# Fitting a nanobody to a Ruminococcus DUF1492 protein

A surface that mixes nonpolar side chains, charges and exposed backbone poses a chemical problem: a binder must cover the greasy parts without leaving polar groups buried and unpaired. The target here, a DUF1492 domain-containing protein from Ruminococcus, presents such a surface across its helices and loops.

Target sequence, possibly one domain of the protein: MQQNSQSGQYYADYLSCISDPHIYAVMKCIYVQKLTQEQTAEQLCISPSTVYRVHKVGCRTINEIIQGGVQNGK

Starting nanobody: QVQLVESGGGLVQAGGSLRLSCAASGSTSSISFMGWYRQAPGKQRDFLAVINSAGRIDYADSVKGRFTISRDNAKNTAYLQMNSLKVEDTAVYYCAASEKDTGEGTYWGQGTQVTVSS

Numbering runs sequentially along each chain, without an antibody numbering scheme. All structures and binding effects described here are computed, not measured. Each variant is built from and compared with the reference, the best design so far.

## The CDR loops around target H22, L44 and R53

Judged against the starting reference, the G35→T/S98→L variant's predicted hold on the target is far looser. Binder G35 in CDR1 only grazes target P21, while S98 in CDR3 rests on target H22 and hydrogen-bonds to its backbone and to target D20. Leucine cannot make those bonds, and threonine adds bulk where glycine has no side chain. The variant finds no reliable pose, and either replacement could be responsible.

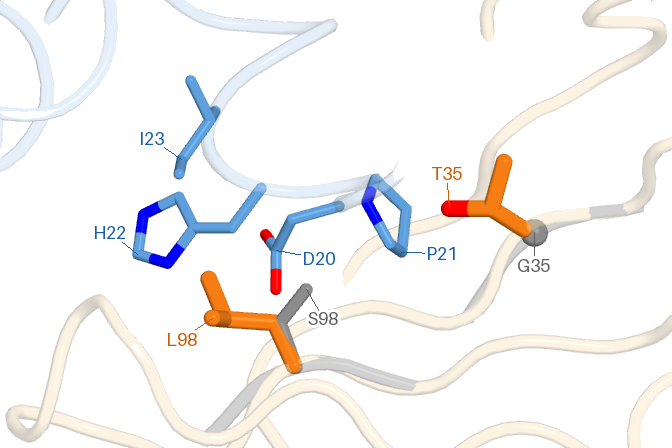
G35→T/S98→L laid onto the reference pose near target D20, P21 and H22, with old side chains gray, new ones orange and target residues blue. Here and below, any dashes link polar atoms that lie close in one sampled model; the discussion ignores those that don't recur across predictions.

Put simply, F33→W is predicted to leave the binder sticking about as before. Both rings at this CDR1 position lie against target P21, H22, A25 and L44. The patch seems to accept a larger aromatic without rewarding it, and F33 stays.

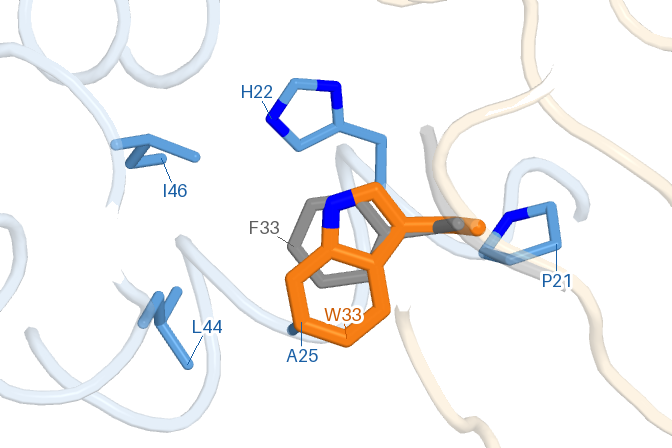
F33→W beside target P21, H22, A25 and L44.

The N52→T form is expected to grip the target less tightly. In CDR2, N52 hydrogen-bonds to the backbone of target L44. Threonine is also polar, but its shorter, branched side chain may not reach that partner, and no dependable pose emerges.

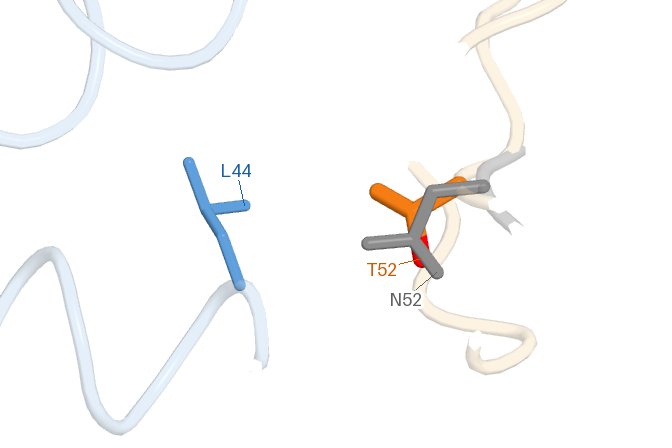
N52→T beside target L44.

Next comes S98→N/E99→N, which in the model greatly impairs binding. The binder's E99 only brushes target H22, whereas S98 bonds to target D20 and the H22 backbone. Asparagine can hydrogen-bond but may fit poorly in the space of a serine. With no trustworthy pose and both residues changed, this remains a guess.

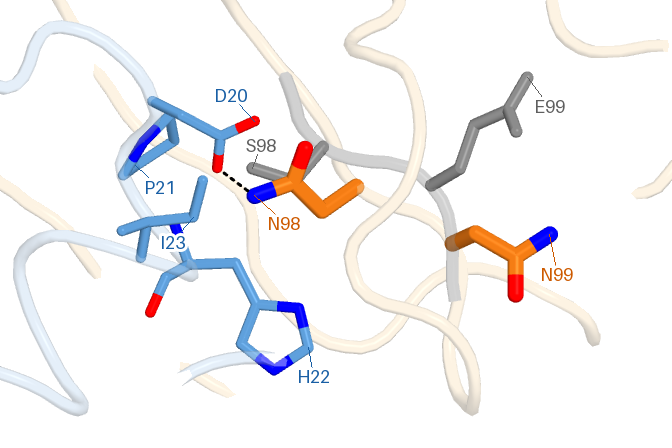
S98→N/E99→N near target D20, P21, H22 and I23.

For N52→L, the prediction is far worse than the reference, and the pose is uncertain. Leucine is close to asparagine in size but lacks the amide that bonds to the backbone of target L44. Together with the threonine variant, this suggests that the position needs both polarity and the right reach.

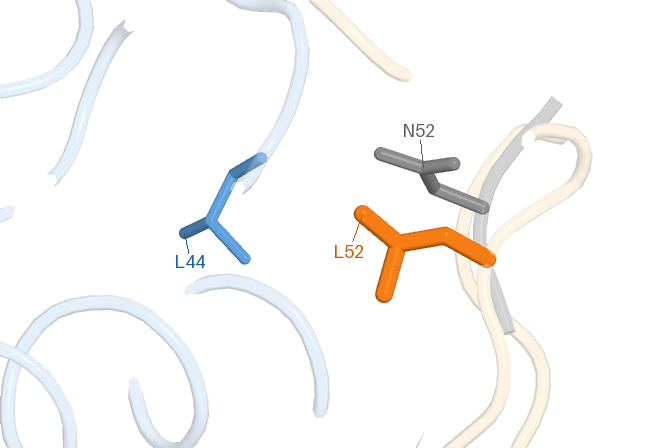
N52→L beside target L44.

The D101→Y variant's computed hold is neither firmer nor looser than the reference's. This CDR3 residue hydrogen-bonds to target R53 through its own backbone, and tyrosine keeps that bond, which probably explains why so different a side chain is tolerated. The starting design remains the reference.

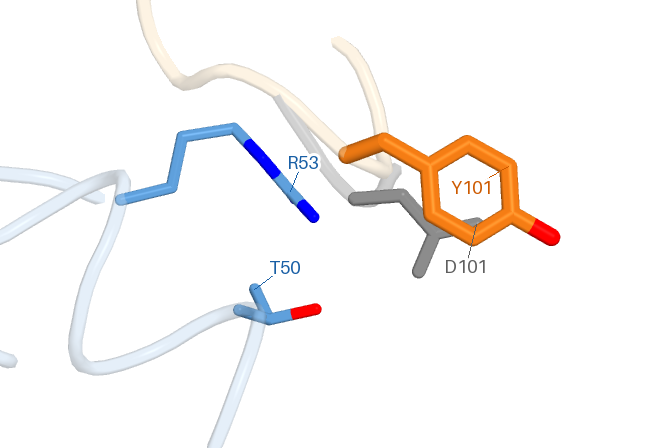
D101→Y near target T50 and R53.

## CDR2 beside target K28

D58→R is predicted to make the binder stick far less tightly. Binder D58 lies against target K28 and forms a salt bridge with it. Arginine puts a long, positively charged side chain beside that lysine, so repulsion is a plausible reason why the variant has no settled pose.

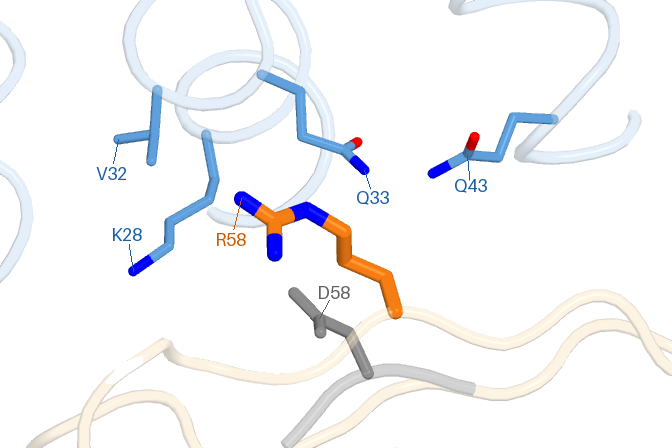
D58→R near target K28, Q33 and Q43.

The D58→W form grips less tightly in the model. Tryptophan gives up the salt bridge and the packing on target K28, touching target A25, C29 and L44 instead. Nearby, binder R56 loses its hydrogen bond to the backbone of target E42. The ring reaches nonpolar surface, but its bulk may disturb the loop.

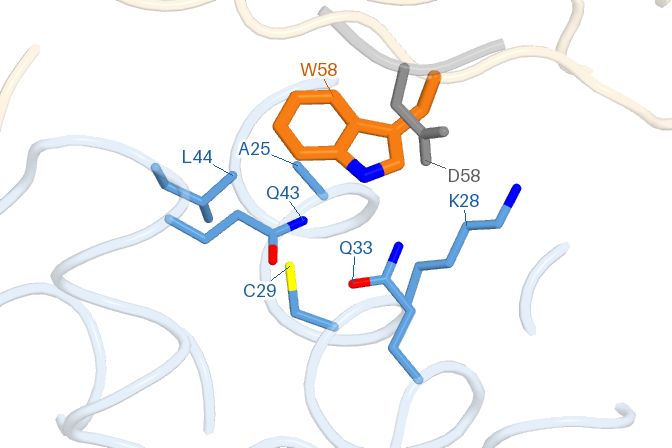
D58→W among target A25, K28, C29 and L44.

Modeling D58→I gives a large improvement in binding, and this variant becomes the reference. Isoleucine also forfeits the salt bridge, yet keeps contact with target K28 and adds packing on A25 and L44. Binder R56 retains its bonds, although framework Y37 stops packing on target S19.

A lysine is mostly a hydrocarbon chain with a charged tip, so its neighbor need not be acidic. The variants at this position suggest that a compact nonpolar side chain gains more here than the salt bridge provides.

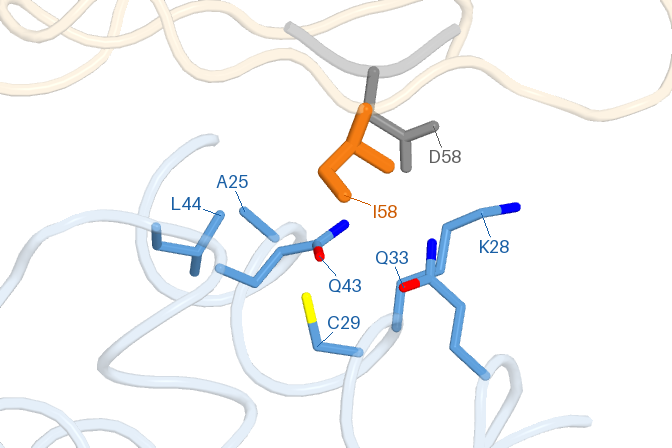
D58→I among target A25, K28 and L44.

## The flanks at target D20 and E42 to C45

Against the new reference, E99→D is computed to be roughly equivalent and is not kept. Shortening this CDR3 side chain removes a faint touch on target H22 and leaves no persistent contact. Position 99 therefore seems peripheral, which points tentatively to S98→N as the trouble in the earlier pair.

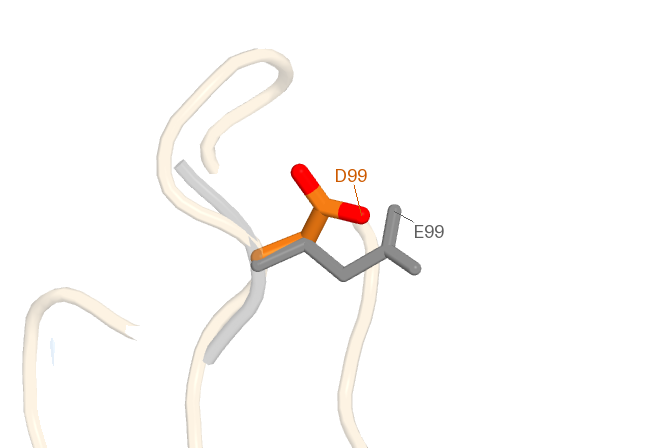
E99→D, with no target residue close enough to be drawn.

With F33→V/T106→K, the predicted hold is far looser than the reference's. Valine is probably too small to cover target P21, H22, A25 and L44 as the ring does. In CDR3, T106 touches and hydrogen-bonds to target D20. Lysine could in principle pair with that acid but is much longer. No reliable pose appears, and the effects cannot be separated.

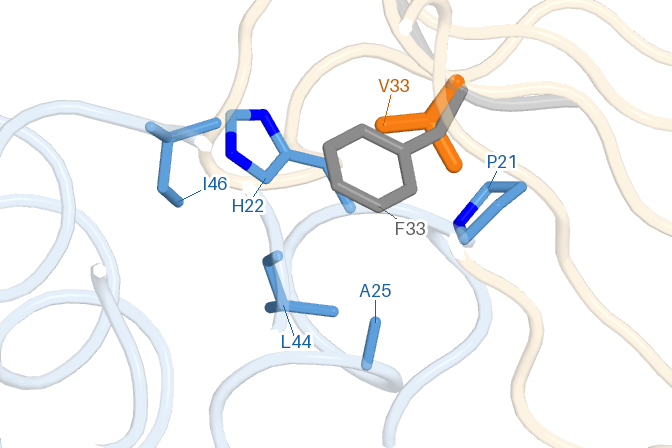
F33→V laid onto the reference pose beside target P21, H22, A25 and L44.

N52→W/Y59→P is expected to make the binder stick much less tightly. Tryptophan removes the amide that bonds to the backbone of target L44. Binder Y59 hydrogen-bonds to target K28 through its backbone, which proline could upset because it restricts the chain and lacks an amide hydrogen. The model cannot place this variant with confidence, and either replacement might suffice.

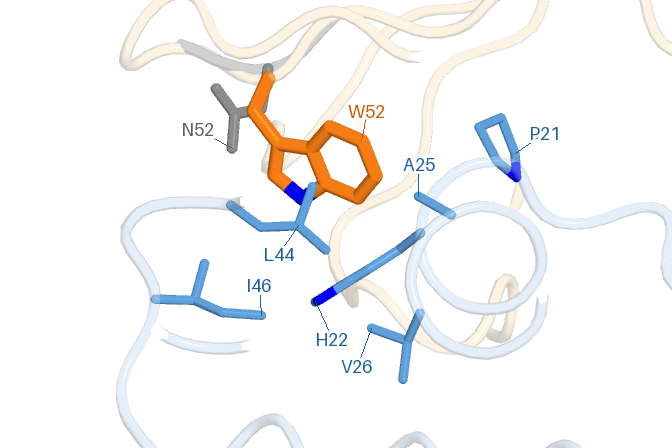
N52→W laid onto the reference pose near target H22, A25, L44 and I46.

The S98→L/G105→D form has a far weaker predicted grip, again without a dependable pose. Leucine removes the serine hydroxyl that serves target D20 and the H22 backbone. Binder G105 just skims D20, so aspartate there may bring like charges together. Every variant that replaces S98 fares badly, though each also carries another replacement.

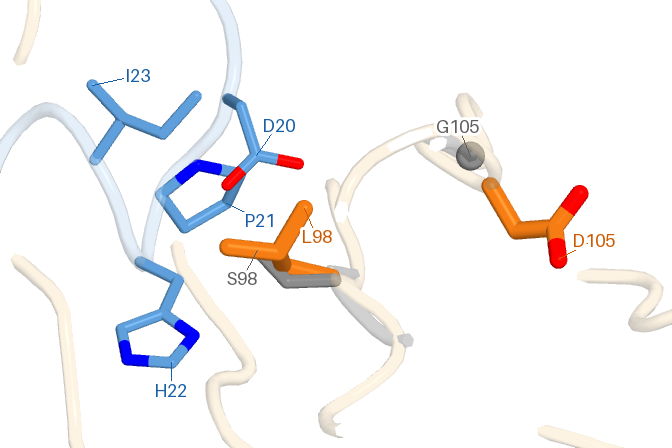
S98→L/G105→D laid onto the reference pose near target D20, P21 and H22.

When R56→T is modeled, binding is greatly impaired. The CDR2 arginine stretches along target Q43, L44 and C45 and hydrogen-bonds to the backbone of E42 and Q43. Threonine keeps the Q43 bond and packs on Q43 and L44, but reaches neither E42 nor C45. Binder Y37 regains its packing on target S19, apparently too little to compensate for the lost reach.

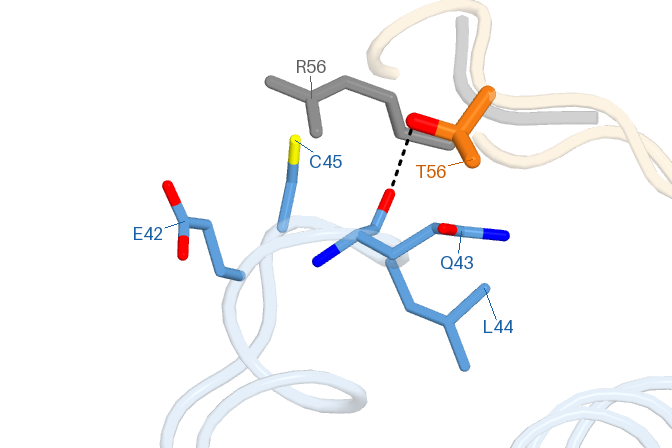
R56→T along target E42, Q43, L44 and C45.

## The rim of the patch at target P21

V50→T/G105→K is predicted to bind better than the reference and takes its place. Binder T50 in CDR2 packs on target P21 as valine does, and K105 only skims target D20, as glycine does. The gains lie elsewhere: binder S32 hydrogen-bonds to target H22, Y37 packs on target S19 again, and framework D61 forms a salt bridge with target K28.

The binder may settle a little differently, or the lysine may favor the nearby acid from a distance. The replaced residues' own contacts do not explain the gain, and neither can be credited alone.

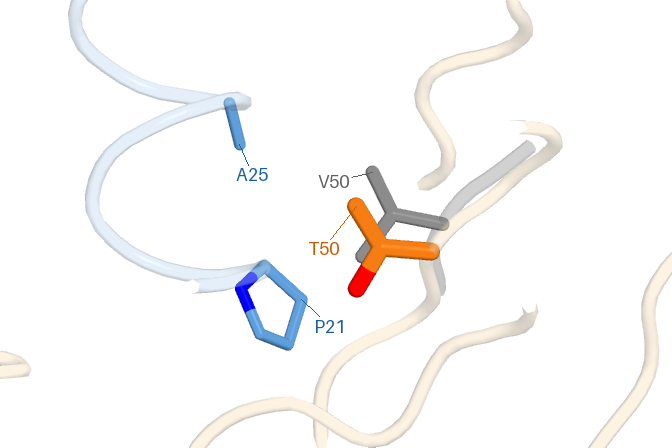
V50→T near target P21 and A25.

Judged against this reference, the S32→Q/K105→A variant's computed hold is far looser, and no firm pose is found. In CDR1, glutamine may be too long to reproduce the serine's hydrogen bond to target H22, while alanine removes the positive charge near target D20. Either could matter, and neither is kept.

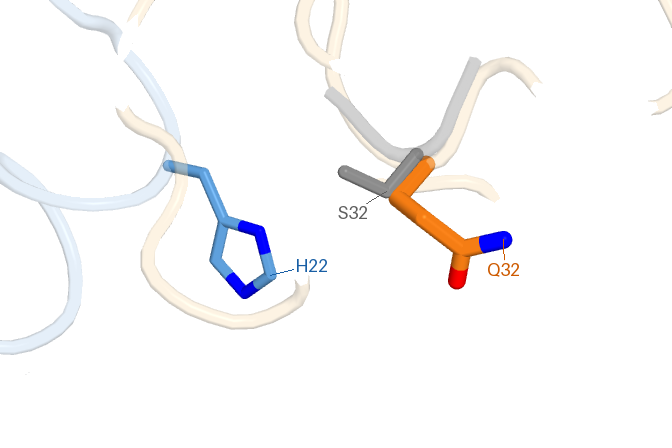
S32→Q laid onto the reference pose beside target H22.

## The whole interface

The best design carries V50→T/D58→I/G105→K. It is predicted to bind far better than the start, with a confidently modeled interface.

Final sequence: QVQLVESGGGLVQAGGSLRLSCAASGSTSSISFMGWYRQAPGKQRDFLATINSAGRIIYADSVKGRFTISRDNAKNTAYLQMNSLKVEDTAVYYCAASEKDTGEKTYWGQGTQVTVSS

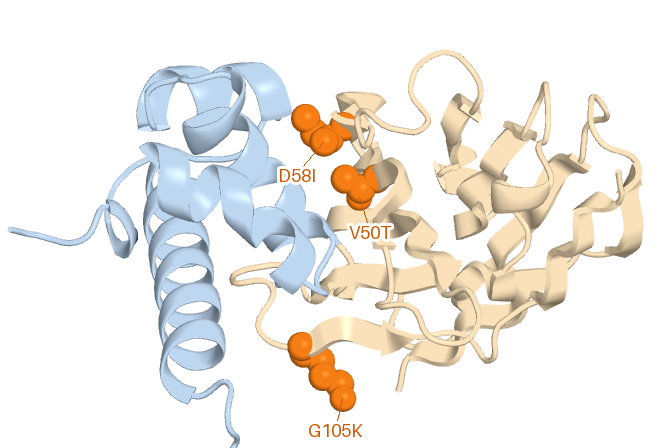
The final complex, with the target pale blue, the binder pale orange and the side chains that differ from the start as orange spheres.

The predictions favor nonpolar cover for target A25, L44 and the side of K28. At binder position 58, that means a compact residue such as isoleucine, avoiding a bulky ring or a positive charge. An aromatic at binder position 33, either phenylalanine or tryptophan, covers the adjoining surface at target P21 and H22.

Around this patch, they favor polar side chains of the right length. Binder N52 and the long R56 meet the target's exposed backbone at E42 to L44, and shortening either is costly. Small hydroxyl residues at binder positions 32, 98 and 106 appear to suit target D20 and H22, although that evidence comes only from paired replacements. Binder T50 and K105 are favored as a pair, while positions 99 and 101 tolerate the changes tried.

Overall, the models favor a binder that fills the nonpolar patch snugly and preserves the hydrogen bonds around it, avoiding greasy or oversized side chains where those bonds form.